Side-chain swaps in a minibinder against a Serratia protein

The target is a Serratia protein containing a bacteriophage P22 antirepressor C-terminal domain.

Target sequence: MLGALPKAVKNKPTKECMAMDNTQPKNYRKVMSILGISSKSDLDIVVGYLASMLKSESQEYKSQRERISKIITSQDTPRSTQFSDEELCKLGWLWHIANMVVDDIAQIYPLLKAAEHRMAPRFYSIIHEYPRTINEAKRMLRRETMHITYSPFEDNNWSRMLPHLRKE

Starting binder sequence: SKKAEEEIDKLYNQHMRALEKIDMDDSLSKEEKVDMLYILGELYVEDMEELEKEINVDVSKYMEAFDKELNEVIKKNQ

Computed backbone of the complex, before any changes:
Amino acid sequence: MLGALPKAVKNKPTKECMAMDNTQPKNYRKVMSILGISSKSDLDIVVGYLASMLKSESQEYKSQRERISKIITSQDTPRSTQFSDEELCKLGWLWHIANMVVDDIAQIYPLLKAAEHRMAPRFYSIIHEYPRTINEAKRMLRRETMHITYSPFEDNNWSRMLPHLRKE
Amino acid sequence: SKKAEEEIDKLYNQHMRALEKIDMDDSLSKEEKVDMLYILGELYVEDMEELEKEINVDVSKYMEAFDKELNEVIKKNQ
């Protein structure tokens, strides 16, 4: 599947490619060198470790798969909220706008700094301090809007804002 | 067709919700998140292929949309 195979491959001992052992002509050594195994006895040991790891990973994999399947199918507990979905959308847009404003200020700041403008220190503070509060609001809004469903292919106030809110 | 699209959107958002829960879980290490996200991706493909078979609708654009979001979160944690 899309994600799991690279993880298993990453655990291979690729760094240990060395000259192969010893019991066969140079061709056997070349084959074992290509596989990154230094001897036939080392190959048997690696196969044994891989078999054990695959069995253990299969058990852990099944457990994690079941855990994640429960997360997918779980229904969120009804939340106590003082904001309607429409009000949450407006708060999400306020957050998004704040991000865009800070980004615009960051683009202007080098000009103010070069001009030694009296507002340059204020813009510097905005660029370096405000993202912390904006990111805290991001986390809260992600939590409060988790129940919102939208089509990623429709163009509305939710579909234009939520992708930004739900990513880094 | 409209009802079918609603079922696909529901399934998509169920997996997106799971993605968000994993991403926001501070008790998980970055490695643990990546491991779980790969499994989430496998479950998504299986669930969408099963739905495609049941309602006879092409889900390829939903596959691409989720894969994009999933890879962004995985990349953040690598």

All structures and changes in binding described here are computed predictions, not measurements.

The first mutant carries the binder swap N13E and is expected to be a weaker binder than the starting design. On helix 1, N13 rests against target T149 and hydrogen bonds to the backbone of target Y150. Glutamate holds neither contact, perhaps because its side chain cannot donate a hydrogen bond. The binder shifts and loses contacts with target M146, S151 and P152.

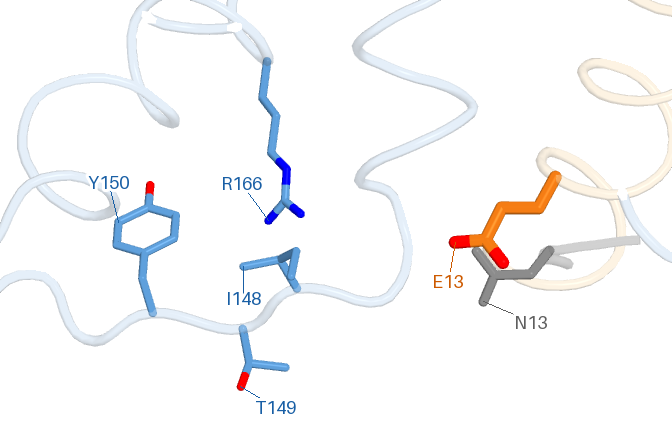
N13E near target I148, T149, Y150 and R166, with the old side chain gray, the new one orange and target residues blue. The close-ups each come from a single predicted structure, whose polar contacts are dashed; the text counts only contacts that most of the models share.

K61R and E72D, both on helix 3, are predicted to be tolerated, without benefit. Arginine lies against target F153 as lysine did, while the shorter aspartate gives up a marginal contact with target K167. The starting design is kept.

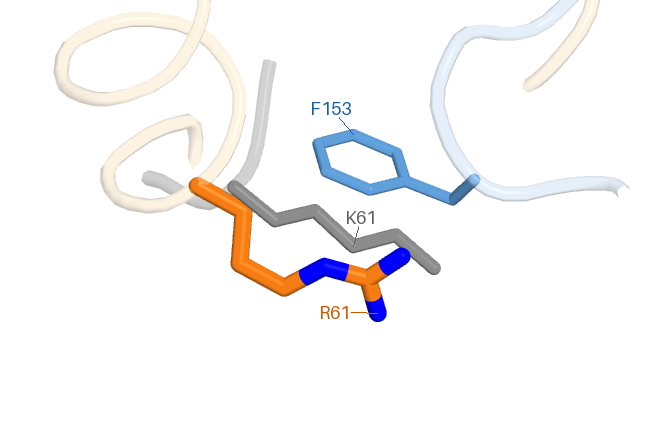
K61R beside target F153.

Combining N13E with E42F on helix 2 is predicted to be damaging. Phenylalanine cannot reproduce the hydrogen bond from binder E42 to target Y61, but the modelled complex is too uncertain to show new contacts. Since N13E is unfavorable alone, E42F cannot be judged separately.

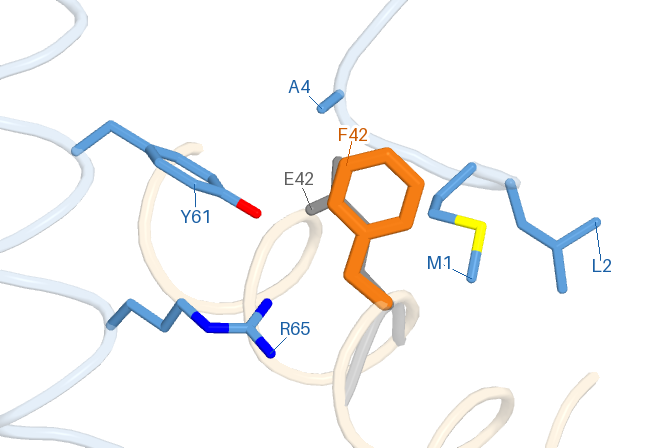
E42F, overlaid on the earlier design's pose, near target Y61 and R65.

The pair E20R and Y38W is predicted to be tolerated, and the starting design stays. Binder E20 forms a salt bridge with target R142; arginine removes it and brings a positive charge near target R166, though it still leans on that side chain. Neither ring at binder position 38 has a lasting partner. The contacts do not explain why the charge reversal goes unpunished.

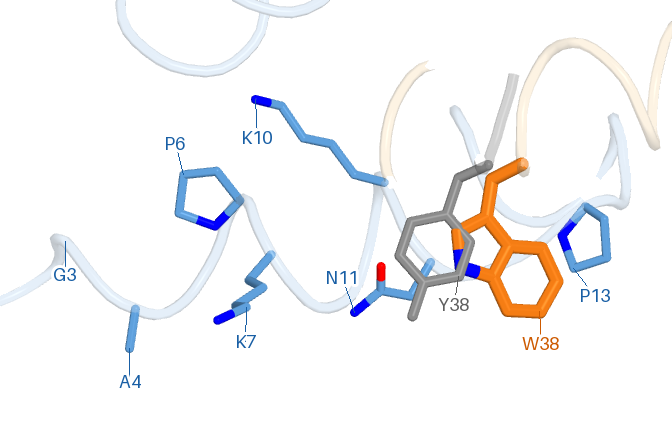
Y38W near target P6, K7 and K10.

With L43M and E69F, the mutant is expected to be a much stronger binder. On helix 2, methionine keeps the leucine's contacts with target R65 and I68 and trades I72 for S69. On helix 3, E69 has no stable partner, whereas F69 settles against target P163, R166 and K167. A proline ring and the hydrocarbon stems of basic side chains plausibly suit an aromatic group, although the pose shifts and neither swap is tested alone. Both are carried forward in the best design so far.

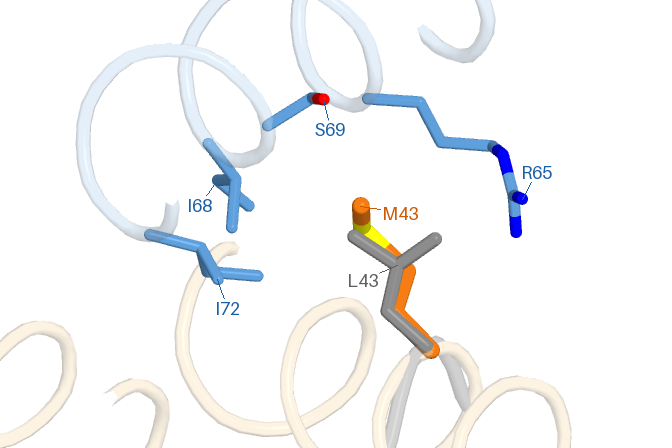
L43M, with the old binder overlaid on the new pose, among target R65, I68, S69 and I72.

On this background, E20D with the reversal M43L is predicted to be damaging. Aspartate keeps the salt bridge to target R142 but, being one methylene shorter, no longer lies against target M146 and R166. Leucine returns from target S69 to I72. Either swap could contribute, and neither is kept.

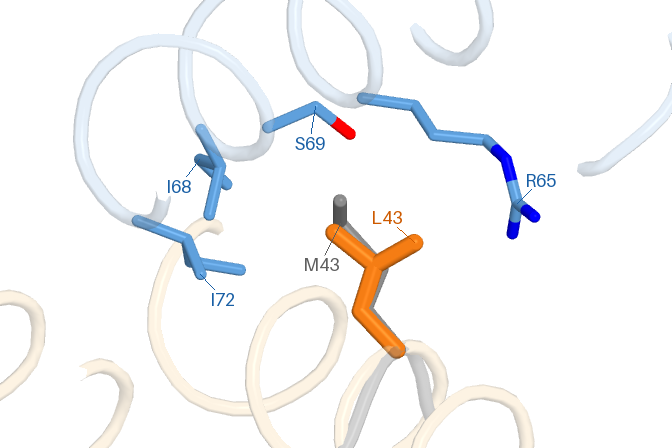
M43L, with the old binder overlaid on the new pose, beside target R65, I68, S69 and I72.

K61R and E72D are tried again, now alongside M43 and F69, and are predicted to be advantageous. Binder position 61 still meets target F153, while position 72 loses a salt bridge to target K167, so the local contacts offer little explanation. The gain may be indirect, as binder D9 and Y12 acquire hydrogen bonds to target S151 and Y150, respectively. The pair, neutral in its earlier setting, joins the best design so far.

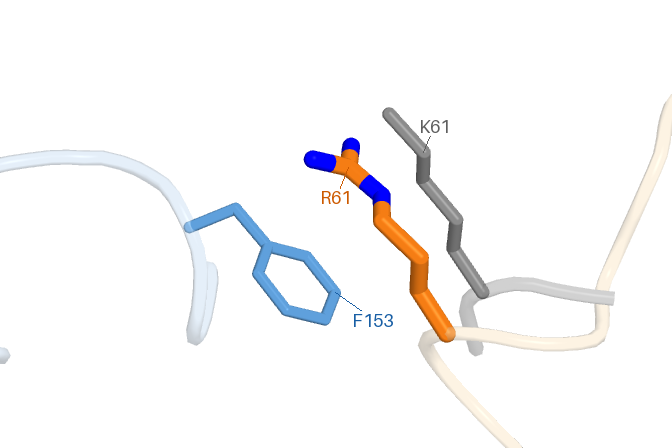
K61R next to target F153.

A mutant with E20D and Y38R is expected to be a weaker binder. Once more, aspartate holds target R142 but lets go of M146 and R166. Binder Y38 grazes target K7, whereas arginine finds no steady partner, and the hydrogen bonds from binder D9 and Y12 disappear.

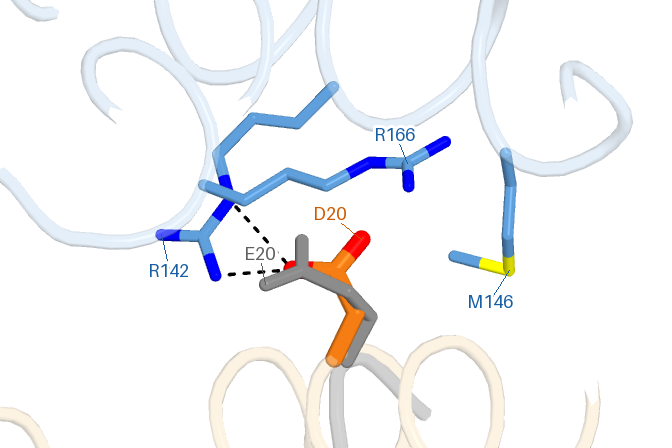
E20D with target R142, M146 and R166.

Pairing Y38R with the loop swap S27D is predicted to be damaging. Binder position 27 has no lasting contact before or after, and position 38 again loses its light touch on target K7. Arginine may be unwelcome near that lysine, but its effect is not isolated. Elsewhere, binder Y12 loses its hydrogen bond to target Y150.

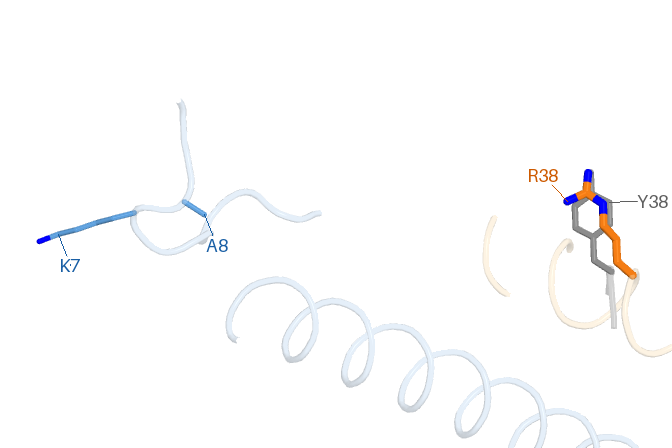
Y38R near target K7 and A8.

M24Y together with Q78W is predicted to be severely damaging. Binder M24 fits against target R139, R142 and R143, and its backbone hydrogen bonds to R139; the more rigid tyrosine only brushes R142. At the binder's C terminus, tryptophan makes new contacts with target S41, D44 and I45, and the pose changes. These additions apparently fail to repay the loss of established contacts, though the blame cannot be divided between the swaps.

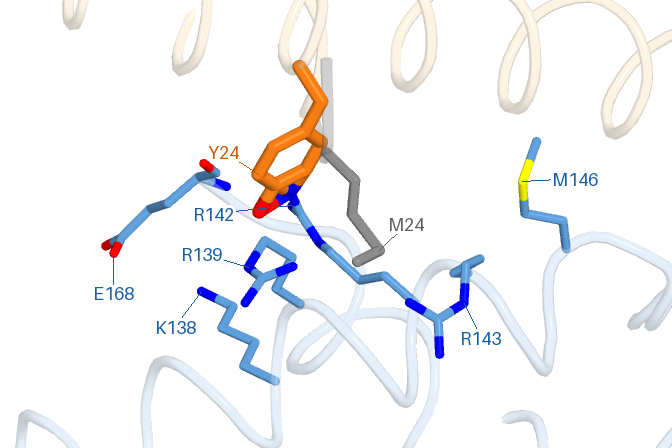
M24Y beside target R139, R142 and R143.

E20D alone is expected to give a much weaker binder. The salt bridge to target R142 survives, but contact with target M146 and R166 is lost, along with the hydrogen bonds from binder D9 and Y12. Because the charge is unchanged, reach is the likely issue. That would also fit the earlier tolerance of a long arginine here.

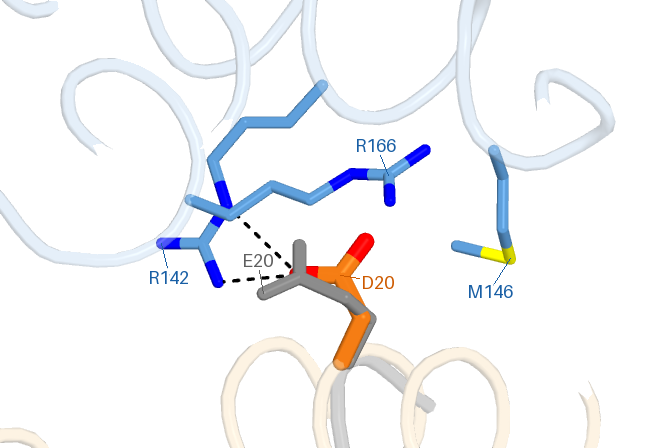
E20D among target R142, M146 and R166.

The single swap A65V on helix 3 is predicted to be advantageous. Alanine scarcely reaches target F153, whereas valine sits against the ring, joining binder R61 and Y62. Its two extra carbons probably fill space beside this hydrophobic group. Binder V45 also gains contact with target K7, and the mutant becomes the best design so far.

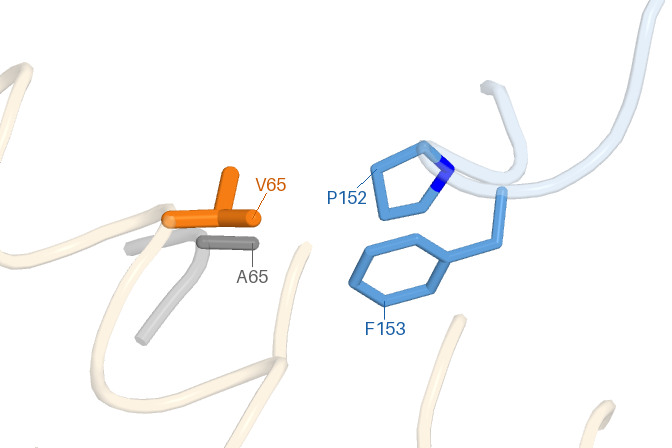
A65V beside target P152 and F153.

L28W and E42M together are predicted to be tolerated. The loop tryptophan, like the leucine, only skims the target. Methionine exchanges a hydrogen bond to target Y61 for packing against target Y49, S52 and Y61, possibly an even trade. Neither swap is carried forward.

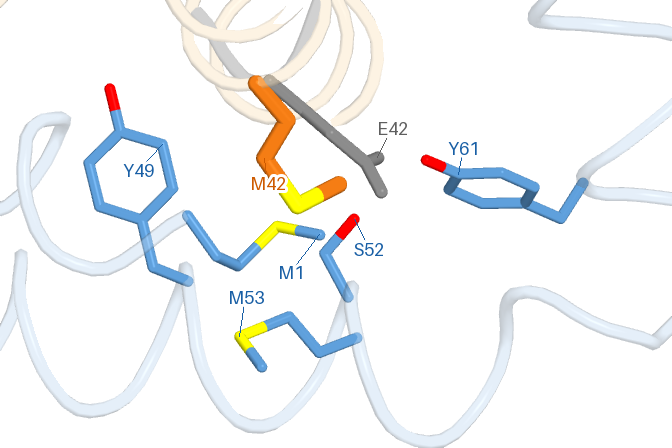
E42M, with the old binder overlaid on the new pose, near target Y49, S52 and Y61.

The L70V mutant is expected to bind about as well as the best design so far, and is not kept. Neither side chain at this helix 3 position engages the target consistently, which may be why the smaller one makes little difference.

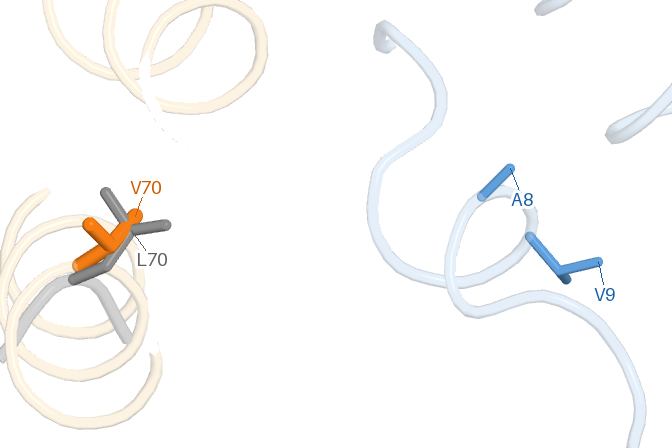
L70V with target A8 and V9.

H15F with the reversal R61K is predicted to be highly damaging. Both positions keep their partners, target I72 and F153 respectively, but the binder shifts and its K21 loses a hydrogen bond to the backbone of target S74. These changes do not readily explain so large a penalty, nor show which swap causes it.

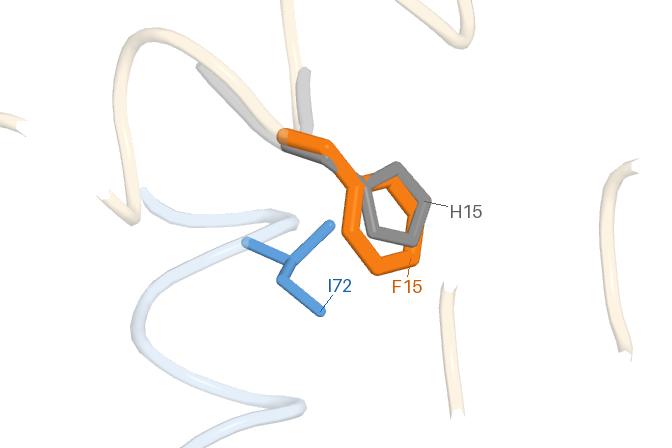
H15F beside target I72.

With D26P in the loop after helix 1, the mutant is expected to be a weaker binder. Aspartate forms a salt bridge with target R139, which proline cannot replace. Binder M24 also loses its backbone hydrogen bond to that arginine, so proline may reshape the loop as well as remove a useful charge.

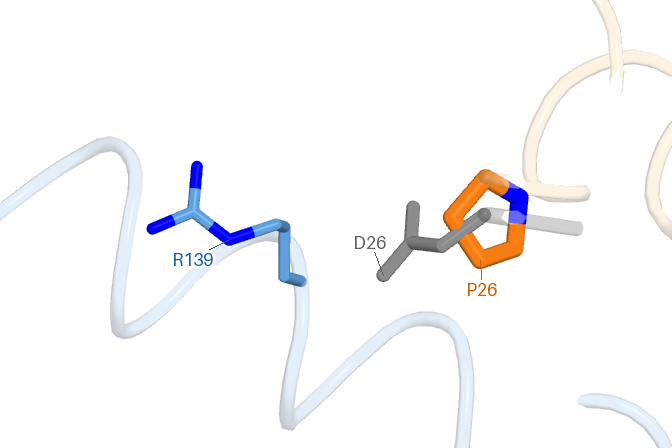
D26P near target R139.

The best design overall carries L43M, K61R, A65V, E69F and E72D. It is expected to be a much stronger binder than the starting design, and its interface is predicted with confidence.

Final binder sequence: SKKAEEEIDKLYNQHMRALEKIDMDDSLSKEEKVDMLYILGEMYVEDMEELEKEINVDVSRYMEVFDKFLNDVIKKNQ

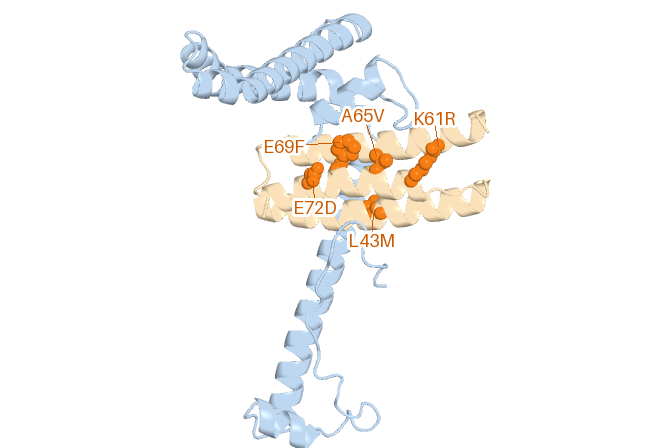
The final complex, with the target pale blue, the binder pale orange and side chains that differ from the start as orange spheres.

Against this target, the predictions favor polar side chains of the right reach along helix 1 and its following loop. Binder N13 supplies an amide for the backbone of target Y150, binder E20 pairs with target R142 while reaching M146 and R166, and binder D26 pairs with target R139. A flexible methionine at binder position 24 appears to suit the same cluster of arginines.

On helices 2 and 3, they favor close nonpolar contact: binder M43 against target I68 and its neighbors, binder V65 against target F153, and binder F69 against target P163, R166 and K167. Of these three, only the valine's benefit is shown alone. The predictions argue against a glutamate at binder position 13, a shortened acid at 20 and a proline at 26. Less certainly, because the evidence comes from paired swaps, they favor keeping binder H15 and R61 and avoiding tyrosine at 24 and arginine at 38.